Client: The target is the effector-binding protein of a Bacillota transcription activator, possibly just one domain of it.

Its sequence is: MLQEGAGIKRMPVLTVAYLNRKGPLDGLPAACRELYAWVKSRGYQVAGPPIGVYHSNPLDVPPQELLWEAQLPLKPGTPLSEPLNDGPGVKKVPAREVAYTFNRGAFTTVGAVMRALFAWIFANGYRLAGPAEEVYLNDLESTPIAEMETEVRFPIEKRVPRRS

The starting nanobody is: QVQLVETGGGLVQAGGSLRLSCAASGSTPNIYLAGWFRQAPGKEREFVATIRLFNGSPYYADSVKGRFTISRDNGKNMVYLQMHSLKPEDTAIYYCAASWNAEREIPEKYAYWGQGTQVTVSS

Folding the sequences together gives this model.
Amino acid sequence: MLQEGAGIKRMPVLTVAYLNRKGPLDGLPAACRELYAWVKSRGYQVAGPPIGVYHSNPLDVPPQELLWEAQLPLKPGTPLSEPLNDGPGVKKVPAREVAYTFNRGAFTTVGAVMRALFAWIFANGYRLAGPAEEVYLNDLESTPIAEMETEVRFPIEKRVPRRS
Amino acid sequence: QVQLVETGGGLVQAGGSLRLSCAASGSTPNIYLAGWFRQAPGKEREFVATIRLFNGSPYYADSVKGRFTISRDNGKNMVYLQMHSLKPEDTAIYYCAASWNAEREIPEKYAYWGQGTQVTVSS
Repeated sequence: MLQEGAGIKRMPVLTVAYLNRKGPLDGLPAACRELYAWVKSRGYQVAGPPIGVYHSNPLDVPPQELLWEAQLPLKPGTPLSEPLNDGPGVKKVPAREVAYTFNRGAFTTVGAVMRALFAWIFANGYRLAGPAEEVYLNDLESTPIAEMETEVRFPIEKRVPRRS
Repeated sequence: QVQLVETGGGLVQAGGSLRLSCAASGSTPNIYLAGWFRQAPGKEREFVATIRLFNGSPYYADSVKGRFTISRDNGKNMVYLQMHSLKPEDTAIYYCAASWNAEREIPEKYAYWGQGTQVTVSS
């Protein structure tokens, strides 16, 4: 059972600066720092909190093999771009429904929250439609990980009834 | 794209009560906190109260704790500040503010601001 409860909301189309990474999640603050610096150097405007996207479940793979993405929401209309080498790019994330909850802690505690939220999603007649996301509501550079306030969410869609 | 509009300011005698309202419009799927700051002439903007929109948990500056109550009505996109036992030192322009950041007291962490409403407490 989730301590904060859970909800469903519709996310609009987002324009995000992004970086794809592989390796331990303790690299996420550095990736976000790189994104902020890059966005500033381009004169783009930040329009939301940083987001970690878990392309691999941290409970299922060793830290060196984790695939994840740092995202930084930008003002709509920011020019799209492909990454140069392994640097940042800008892309759109489509509108979608998400299930969400709030958590204290990040990275190291997110697996338990993801498991609980998944159980809630399934019990409510939905299935996952994309990877888990963690939204960081405090400054990643100055906030101890155990004290970080976060939103944890999954893209979802309604389950299709099975034909008999 | 969020717009915040305050109402309910005015002149009130010391010891009196006043209720401020903040109406939000626009798309706000990432707003985590909404609340109130105030600024007296010649002073820096100071934190008054904030509320977590998801669950209604309030947080107050020490100077107003016990006298002010913040609440919200998510169905109407409203945040309220009920002020009791008003003192002349509560005289200020009161600003509604909203944030996607969990930092409660730092004005620079709030992304959206209203235009302000004057509260004057006469002695």

Where do they meet?

Consultant: The site spans target strands and loops, mixing nonpolar residues such as Phe102 and Leu137 with acidic ones such as Glu4 and Glu149. All three nanobody CDR loops reach it. Numbering runs sequentially along each chain, without an antibody scheme. Every structure and binding effect here is computed, not measured. Each trial modifies the incumbent, the best design so far, and is compared with it.

Client: What does tyrosine in place of Phe54, in CDR2, do?

Consultant: It is predicted to be deleterious. The phenylalanine rests against the target's Glu4, Tyr100 and Phe102. Tyrosine adds a hydroxyl that may be awkward to accommodate there, but the variant cannot be placed reliably, so its contacts are unknown.

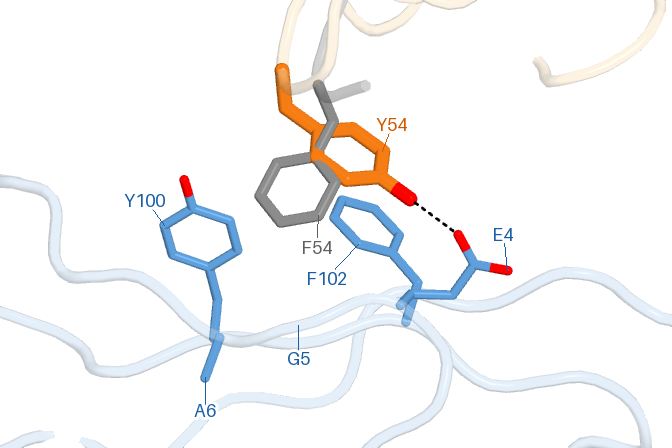
Tyrosine (orange) in place of binder Phe54 (gray), with target residues including Glu4, Tyr100 and Phe102 in blue. In every panel, a dashed line is a polar contact in that particular model; only those that persist from model to model count as bonds in the text.

Client: And arginine in place of Phe54?

Consultant: This variant is expected to be a weaker binder. Again no dependable binding geometry emerges. A flexible, charged chain may be a poor replacement for a ring beside the target's aromatic pair.

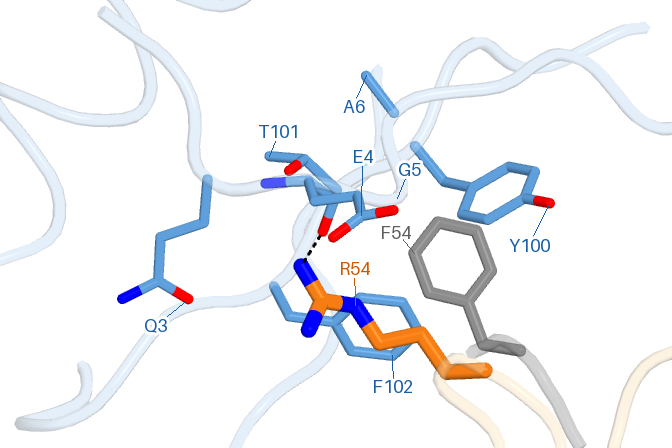
Arginine in place of binder Phe54, with target Glu4, Tyr100 and Phe102.

Client: In CDR3, what about threonine in place of Asn101?

Consultant: That is predicted to stabilize the complex, and it enters the incumbent. Asparagine grazes target Leu137 and Asn138, threonine only Leu137. The benefit may be indirect: binder Asn30 and Glu103 gain hydrogen bonds to target Arg153 and Asn138 respectively, and binder Trp100 reaches target Val46.

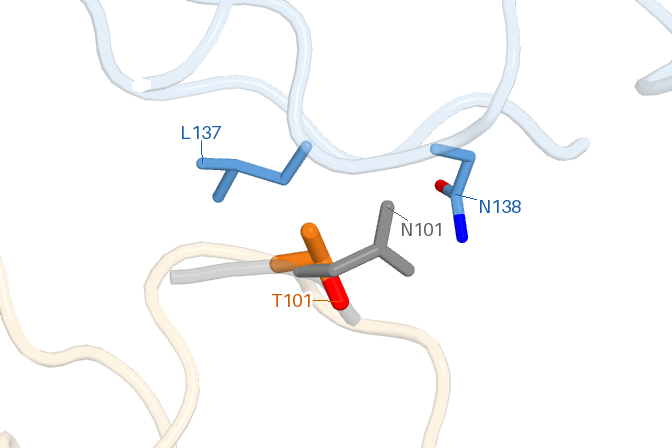
Threonine in place of binder Asn101, with target Leu137 and Asn138.

Client: On that background, how does tyrosine in place of Phe54 fare?

Consultant: It is again predicted to be deleterious. The ring still meets target Glu4 and Phe102 but leaves Tyr100, while binder Arg52 switches its salt bridge from target Glu4 to Glu149. Even a hydroxyl seems enough to unsettle CDR2.

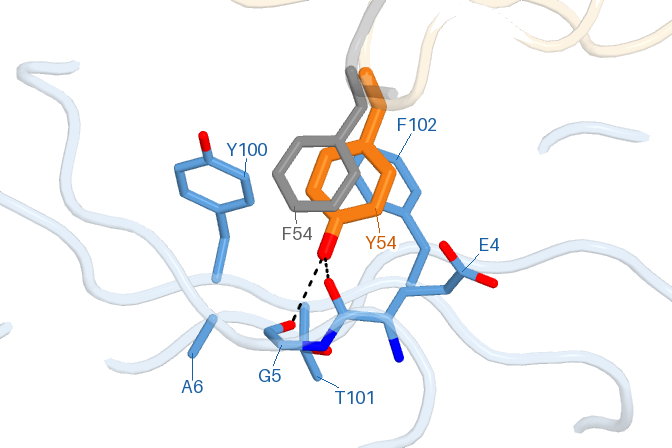
Tyrosine in place of binder Phe54, beside target Glu4, Ala6, Tyr100 and Phe102.

Client: What happens with serine in place of Arg104, in CDR3?

Consultant: The substitution is predicted to destabilize the complex. Arginine forms a salt bridge with target Glu149, whereas the short, uncharged serine finds no lasting partner. Binder Arg52 moves from target Glu4 to Glu149, apparently without making up the loss, and binder Asn30 loses its bond to target Arg153.

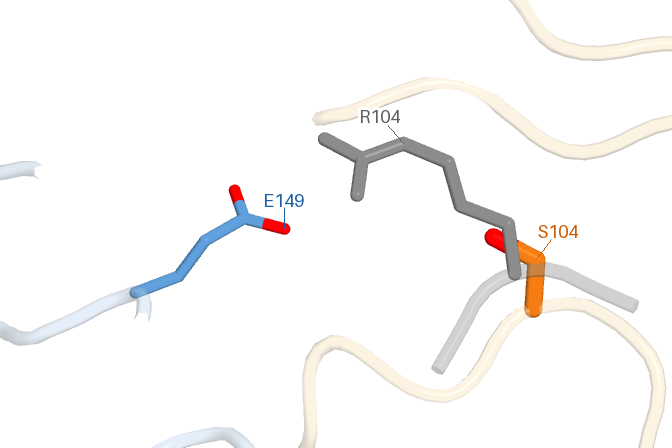
Serine in place of binder Arg104, with target Glu149.

Client: Suppose we combine methionine in place of Ala34 in CDR1 with leucine in place of Ala102 and asparagine in place of Ala111 in CDR3?

Consultant: Together they are predicted to be beneficial, and all three are carried forward. Positions 34 and 111 make no persistent target contact before or after. Leucine keeps alanine's backbone-to-backbone hydrogen bond with target Leu137 and its packing against Leu137 and Glu149. Binder Tyr32 shifts its hydrogen bond from target Glu149 to Glu151 and packs there too, while binder Asn30 releases target Arg153. Leucine may fill the space better, but no single substitution can be credited.

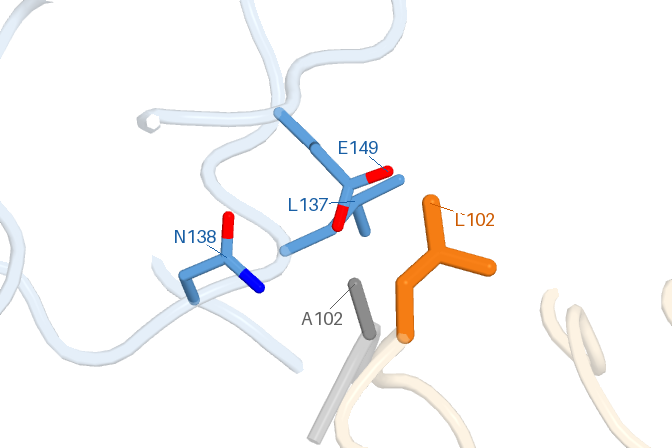
Leucine in place of binder Ala102, with target Leu137, Asn138 and Glu149.

Client: How about methionine in place of Trp100, in CDR3?

Consultant: The result is expected to be a stronger binder and becomes the incumbent. Tryptophan lies along the target loop from Val46 to Pro49; methionine only brushes part of that loop and Leu137. Binder Asn30 and Tyr32 both gain hydrogen bonds to target Arg153, although binder Pro29 leaves target Pro12 and binder Glu103 loses its bond to target Asn138. Removing the bulky ring may let CDR1 settle more favorably.

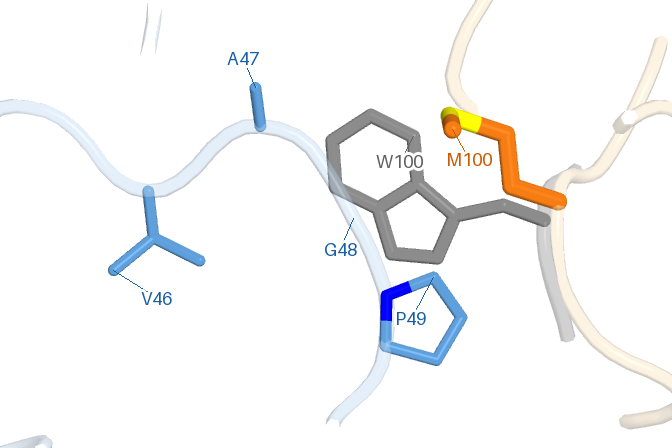
Methionine in place of binder Trp100, with target Val46, Ala47, Gly48 and Pro49.

Client: And methionine in place of Pro29, in CDR1?

Consultant: It is predicted to be deleterious. The backbone hydrogen bond to target Lys9 and the packing against Met11 survive, and methionine also reaches target Pro12. The contacts do not explain the setback; losing proline's rigidity is one possibility.

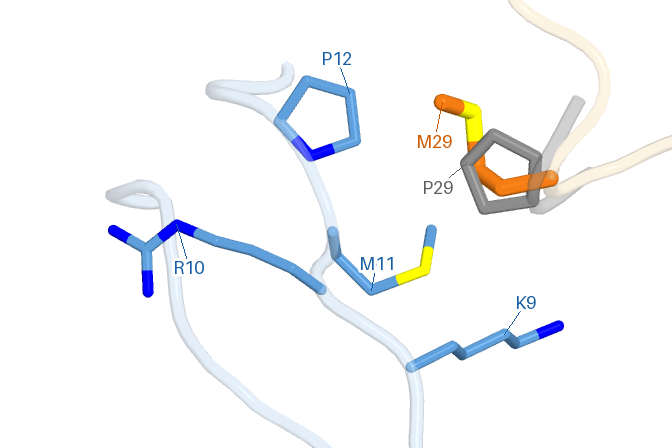
Methionine in place of binder Pro29, with target Lys9, Met11 and Pro12.

Client: Back in CDR3, what does phenylalanine in place of Thr101 give?

Consultant: A weaker binder is expected. Threonine only skims target Leu137, while the ring presses against both Leu137 and Pro49. However, binder Asn30 loses its bond to target Arg153, suggesting that bulk here disturbs the fit elsewhere.

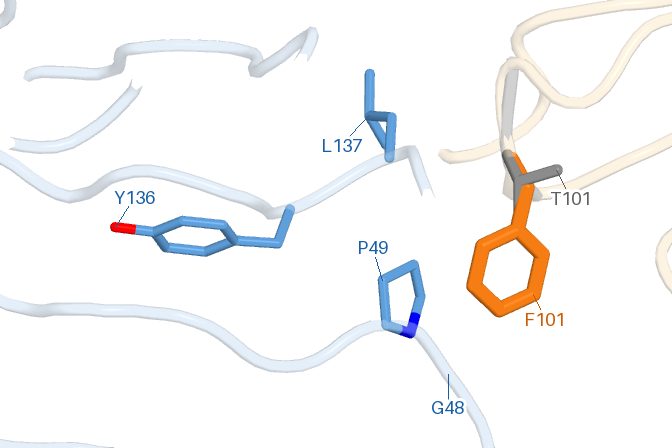
Phenylalanine in place of binder Thr101, with target Pro49 and Leu137.

Client: Next door, what about lysine in place of Leu102?

Consultant: That is predicted to destabilize the complex severely. Lysine retains the backbone bond and packing and adds a salt bridge to target Glu149, but binder Arg104 loses its own bridge to that glutamate. The two cations probably compete, so lysine may pay for shedding water without adding a net ion pair.

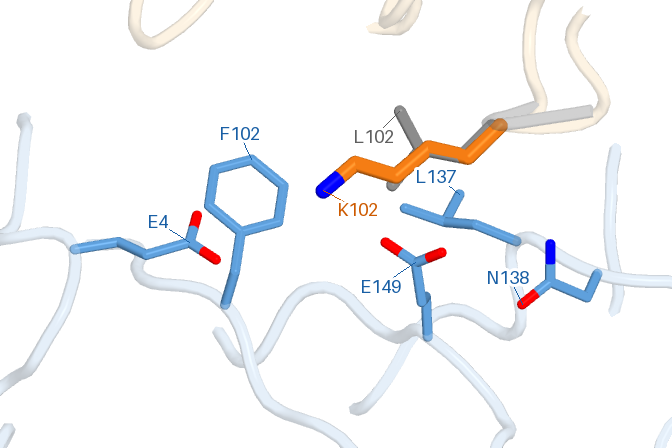
Lysine in place of binder Leu102, with target Leu137 and Glu149.

Client: In CDR1, how does tryptophan in place of Tyr32 do?

Consultant: It is predicted to be deleterious. Tyrosine nestles against target Phe102, Leu137 and Glu151 and hydrogen-bonds to Glu151 and Arg153. Tryptophan keeps all of this except the Arg153 bond, which binder Asn30 also loses. It gains contact with target Tyr100, while binder Asn55 bonds to target Glu4 and binder Leu102 meets target Phe102, yet these seem insufficient. Tyrosine's hydroxyl can both donate and accept hydrogen bonds, whereas the indole NH only donates.

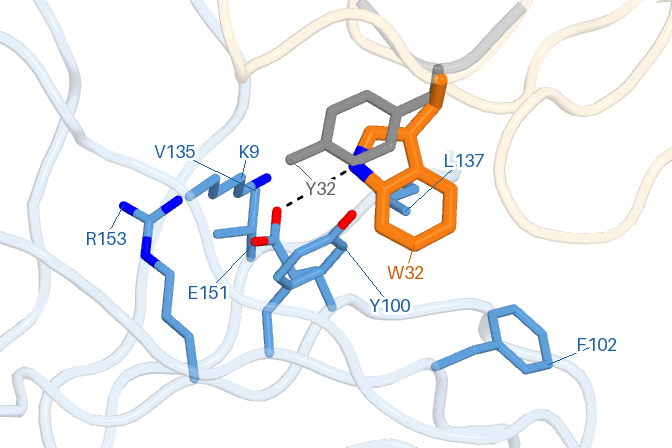
Tryptophan in place of binder Tyr32, with target Tyr100, Phe102, Leu137, Glu151 and Arg153.

Client: And aspartate in place of Tyr32?

Consultant: This is expected to be a far weaker binder. Tyrosine's packing and hydrogen bonds vanish, and a negative charge sits near target Glu151, probably repelling it. Binder Asn30 also loses target Arg153, and closer contact between binder Thr101 and target Leu137 does not rescue the design.

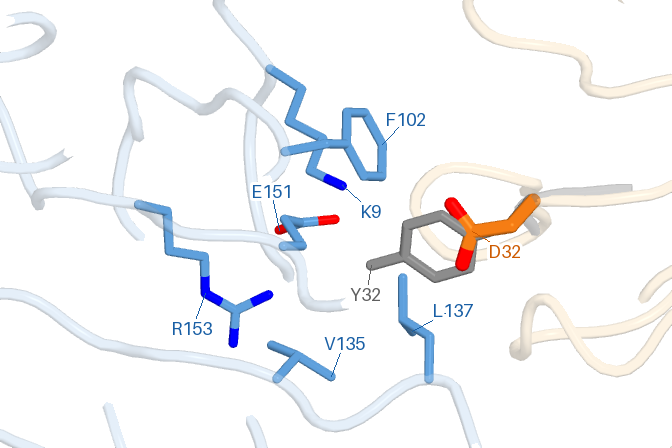
Aspartate in place of binder Tyr32, with target Phe102, Leu137, Glu151 and Arg153.

Client: What of a trial across all three loops, with tyrosine in place of Pro29, arginine in place of Phe54 and valine in place of Met100?

Consultant: The combination is predicted to be strongly deleterious. Tyrosine keeps proline's contacts and adds target Pro12, and valine sits against target Pro49. Arginine stays against target Tyr100 and Phe102, but trades packing with Glu4 and Ala6 for hydrogen bonds to Tyr100 and the Glu4 backbone. Binder Arg52 leaves target Phe102 and takes over the Glu149 salt bridge from binder Arg104, and binder Asn30 loses target Arg153. That rearrangement may be costly, though the blame cannot be apportioned.

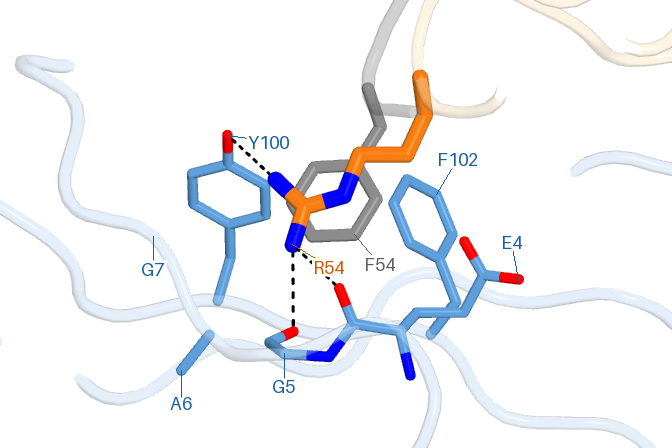
Arginine in place of binder Phe54, with target Glu4, Ala6, Tyr100 and Phe102.

Client: What does arginine in place of Tyr32 do?

Consultant: It is predicted to be about neutral, so the incumbent keeps tyrosine. Arginine holds on to target Leu137 and forms a salt bridge with Glu151, and binder Phe54 picks up target Gly5. Against that, the new charge lies near the target's positive Lys9 and Arg153, and the CDR1 hydrogen bonds to Arg153 disappear. Gains and losses plausibly cancel.

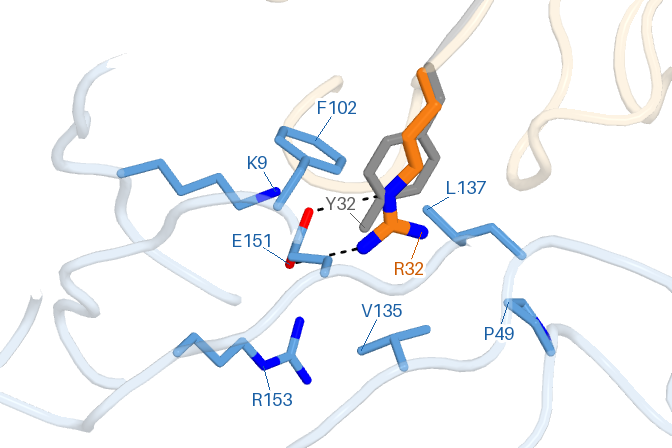
Arginine in place of binder Tyr32, with target Lys9, Leu137, Glu151 and Arg153.

Client: And glutamate in place of Tyr32?

Consultant: That is predicted to destabilize the complex. It gives up tyrosine's hydrogen bonds and brings a like charge near target Glu151. Unlike aspartate, it still lies against target Phe102 and Leu137, which may explain the smaller penalty.

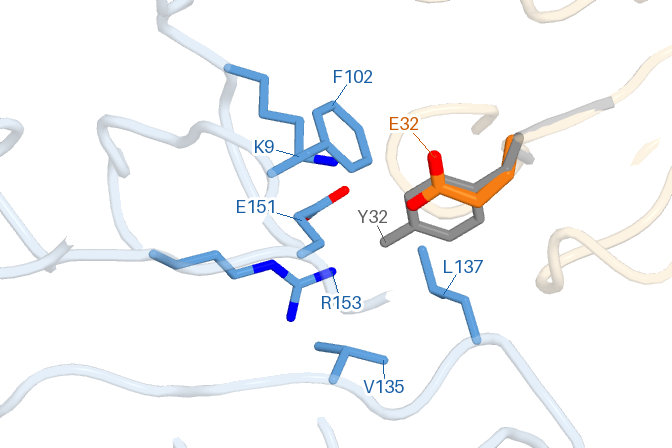
Glutamate in place of binder Tyr32, with target Phe102, Leu137 and Glu151.

Client: What about asparagine in place of Lys109, in CDR3?

Consultant: A much weaker binder is expected. Lysine makes only glancing contact with target Asp139, and the variant has no trustworthy placement. So slight a contact hardly explains the result; longer-range charge attraction or support for the loop's shape might be involved.

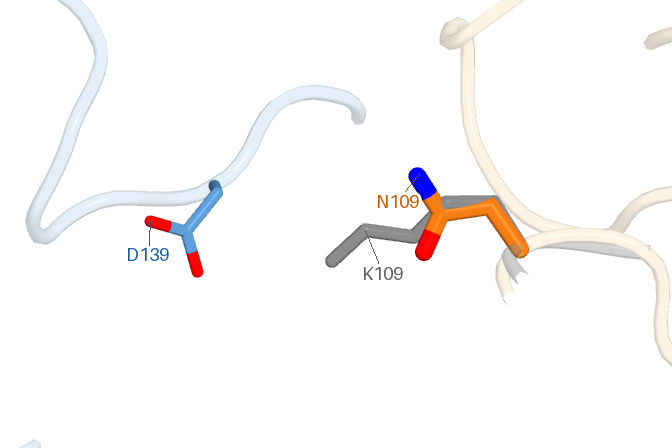
Asparagine in place of binder Lys109, overlaid on the earlier design's pose, with target Asp139.

Client: Which design comes out best overall?

Consultant: The one carrying Met34, Met100, Thr101, Leu102 and Asn111. It is expected to be a far stronger binder than the starting nanobody, and its interface is modelled with confidence.

Its sequence is: QVQLVETGGGLVQAGGSLRLSCAASGSTPNIYLMGWFRQAPGKEREFVATIRLFNGSPYYADSVKGRFTISRDNGKNMVYLQMHSLKPEDTAIYYCAASMTLEREIPEKYNYWGQGTQVTVSS

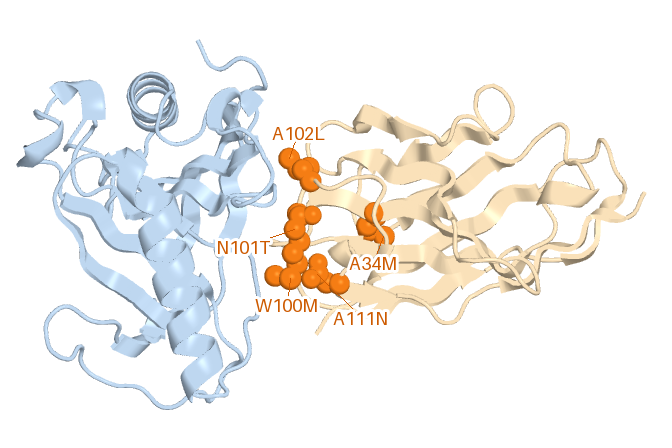
The final complex, with the target pale blue, the binder pale orange and side chains that differ from the start as orange spheres.

Client: So what does this target want from a binder?

Consultant: The predictions favor nonpolar packing on target Tyr100, Phe102 and Leu137, surrounded by matched polar partners. On the binder, that means phenylalanine at 54, a nonpolar residue such as leucine at 102 with its backbone bonded to target Leu137, and tyrosine at 32 linking target Glu151 and Arg153, although arginine is tolerated there. Binder Arg52 and Arg104 pair with target Glu4 and Glu149 respectively, binder Asn30 bonds to target Arg153, and binder Glu103 engages target Asn138 and Asp139.

They also favor keeping the binder's Pro29 and Lys109, with methionine at 100 and threonine at 101 in preference to large rings. They disfavor acids at 32, tyrosine or arginine at 54, and a competing positive charge at 102. An added contact is not expected to help much if it costs the hydrogen bonds and salt bridges already in place.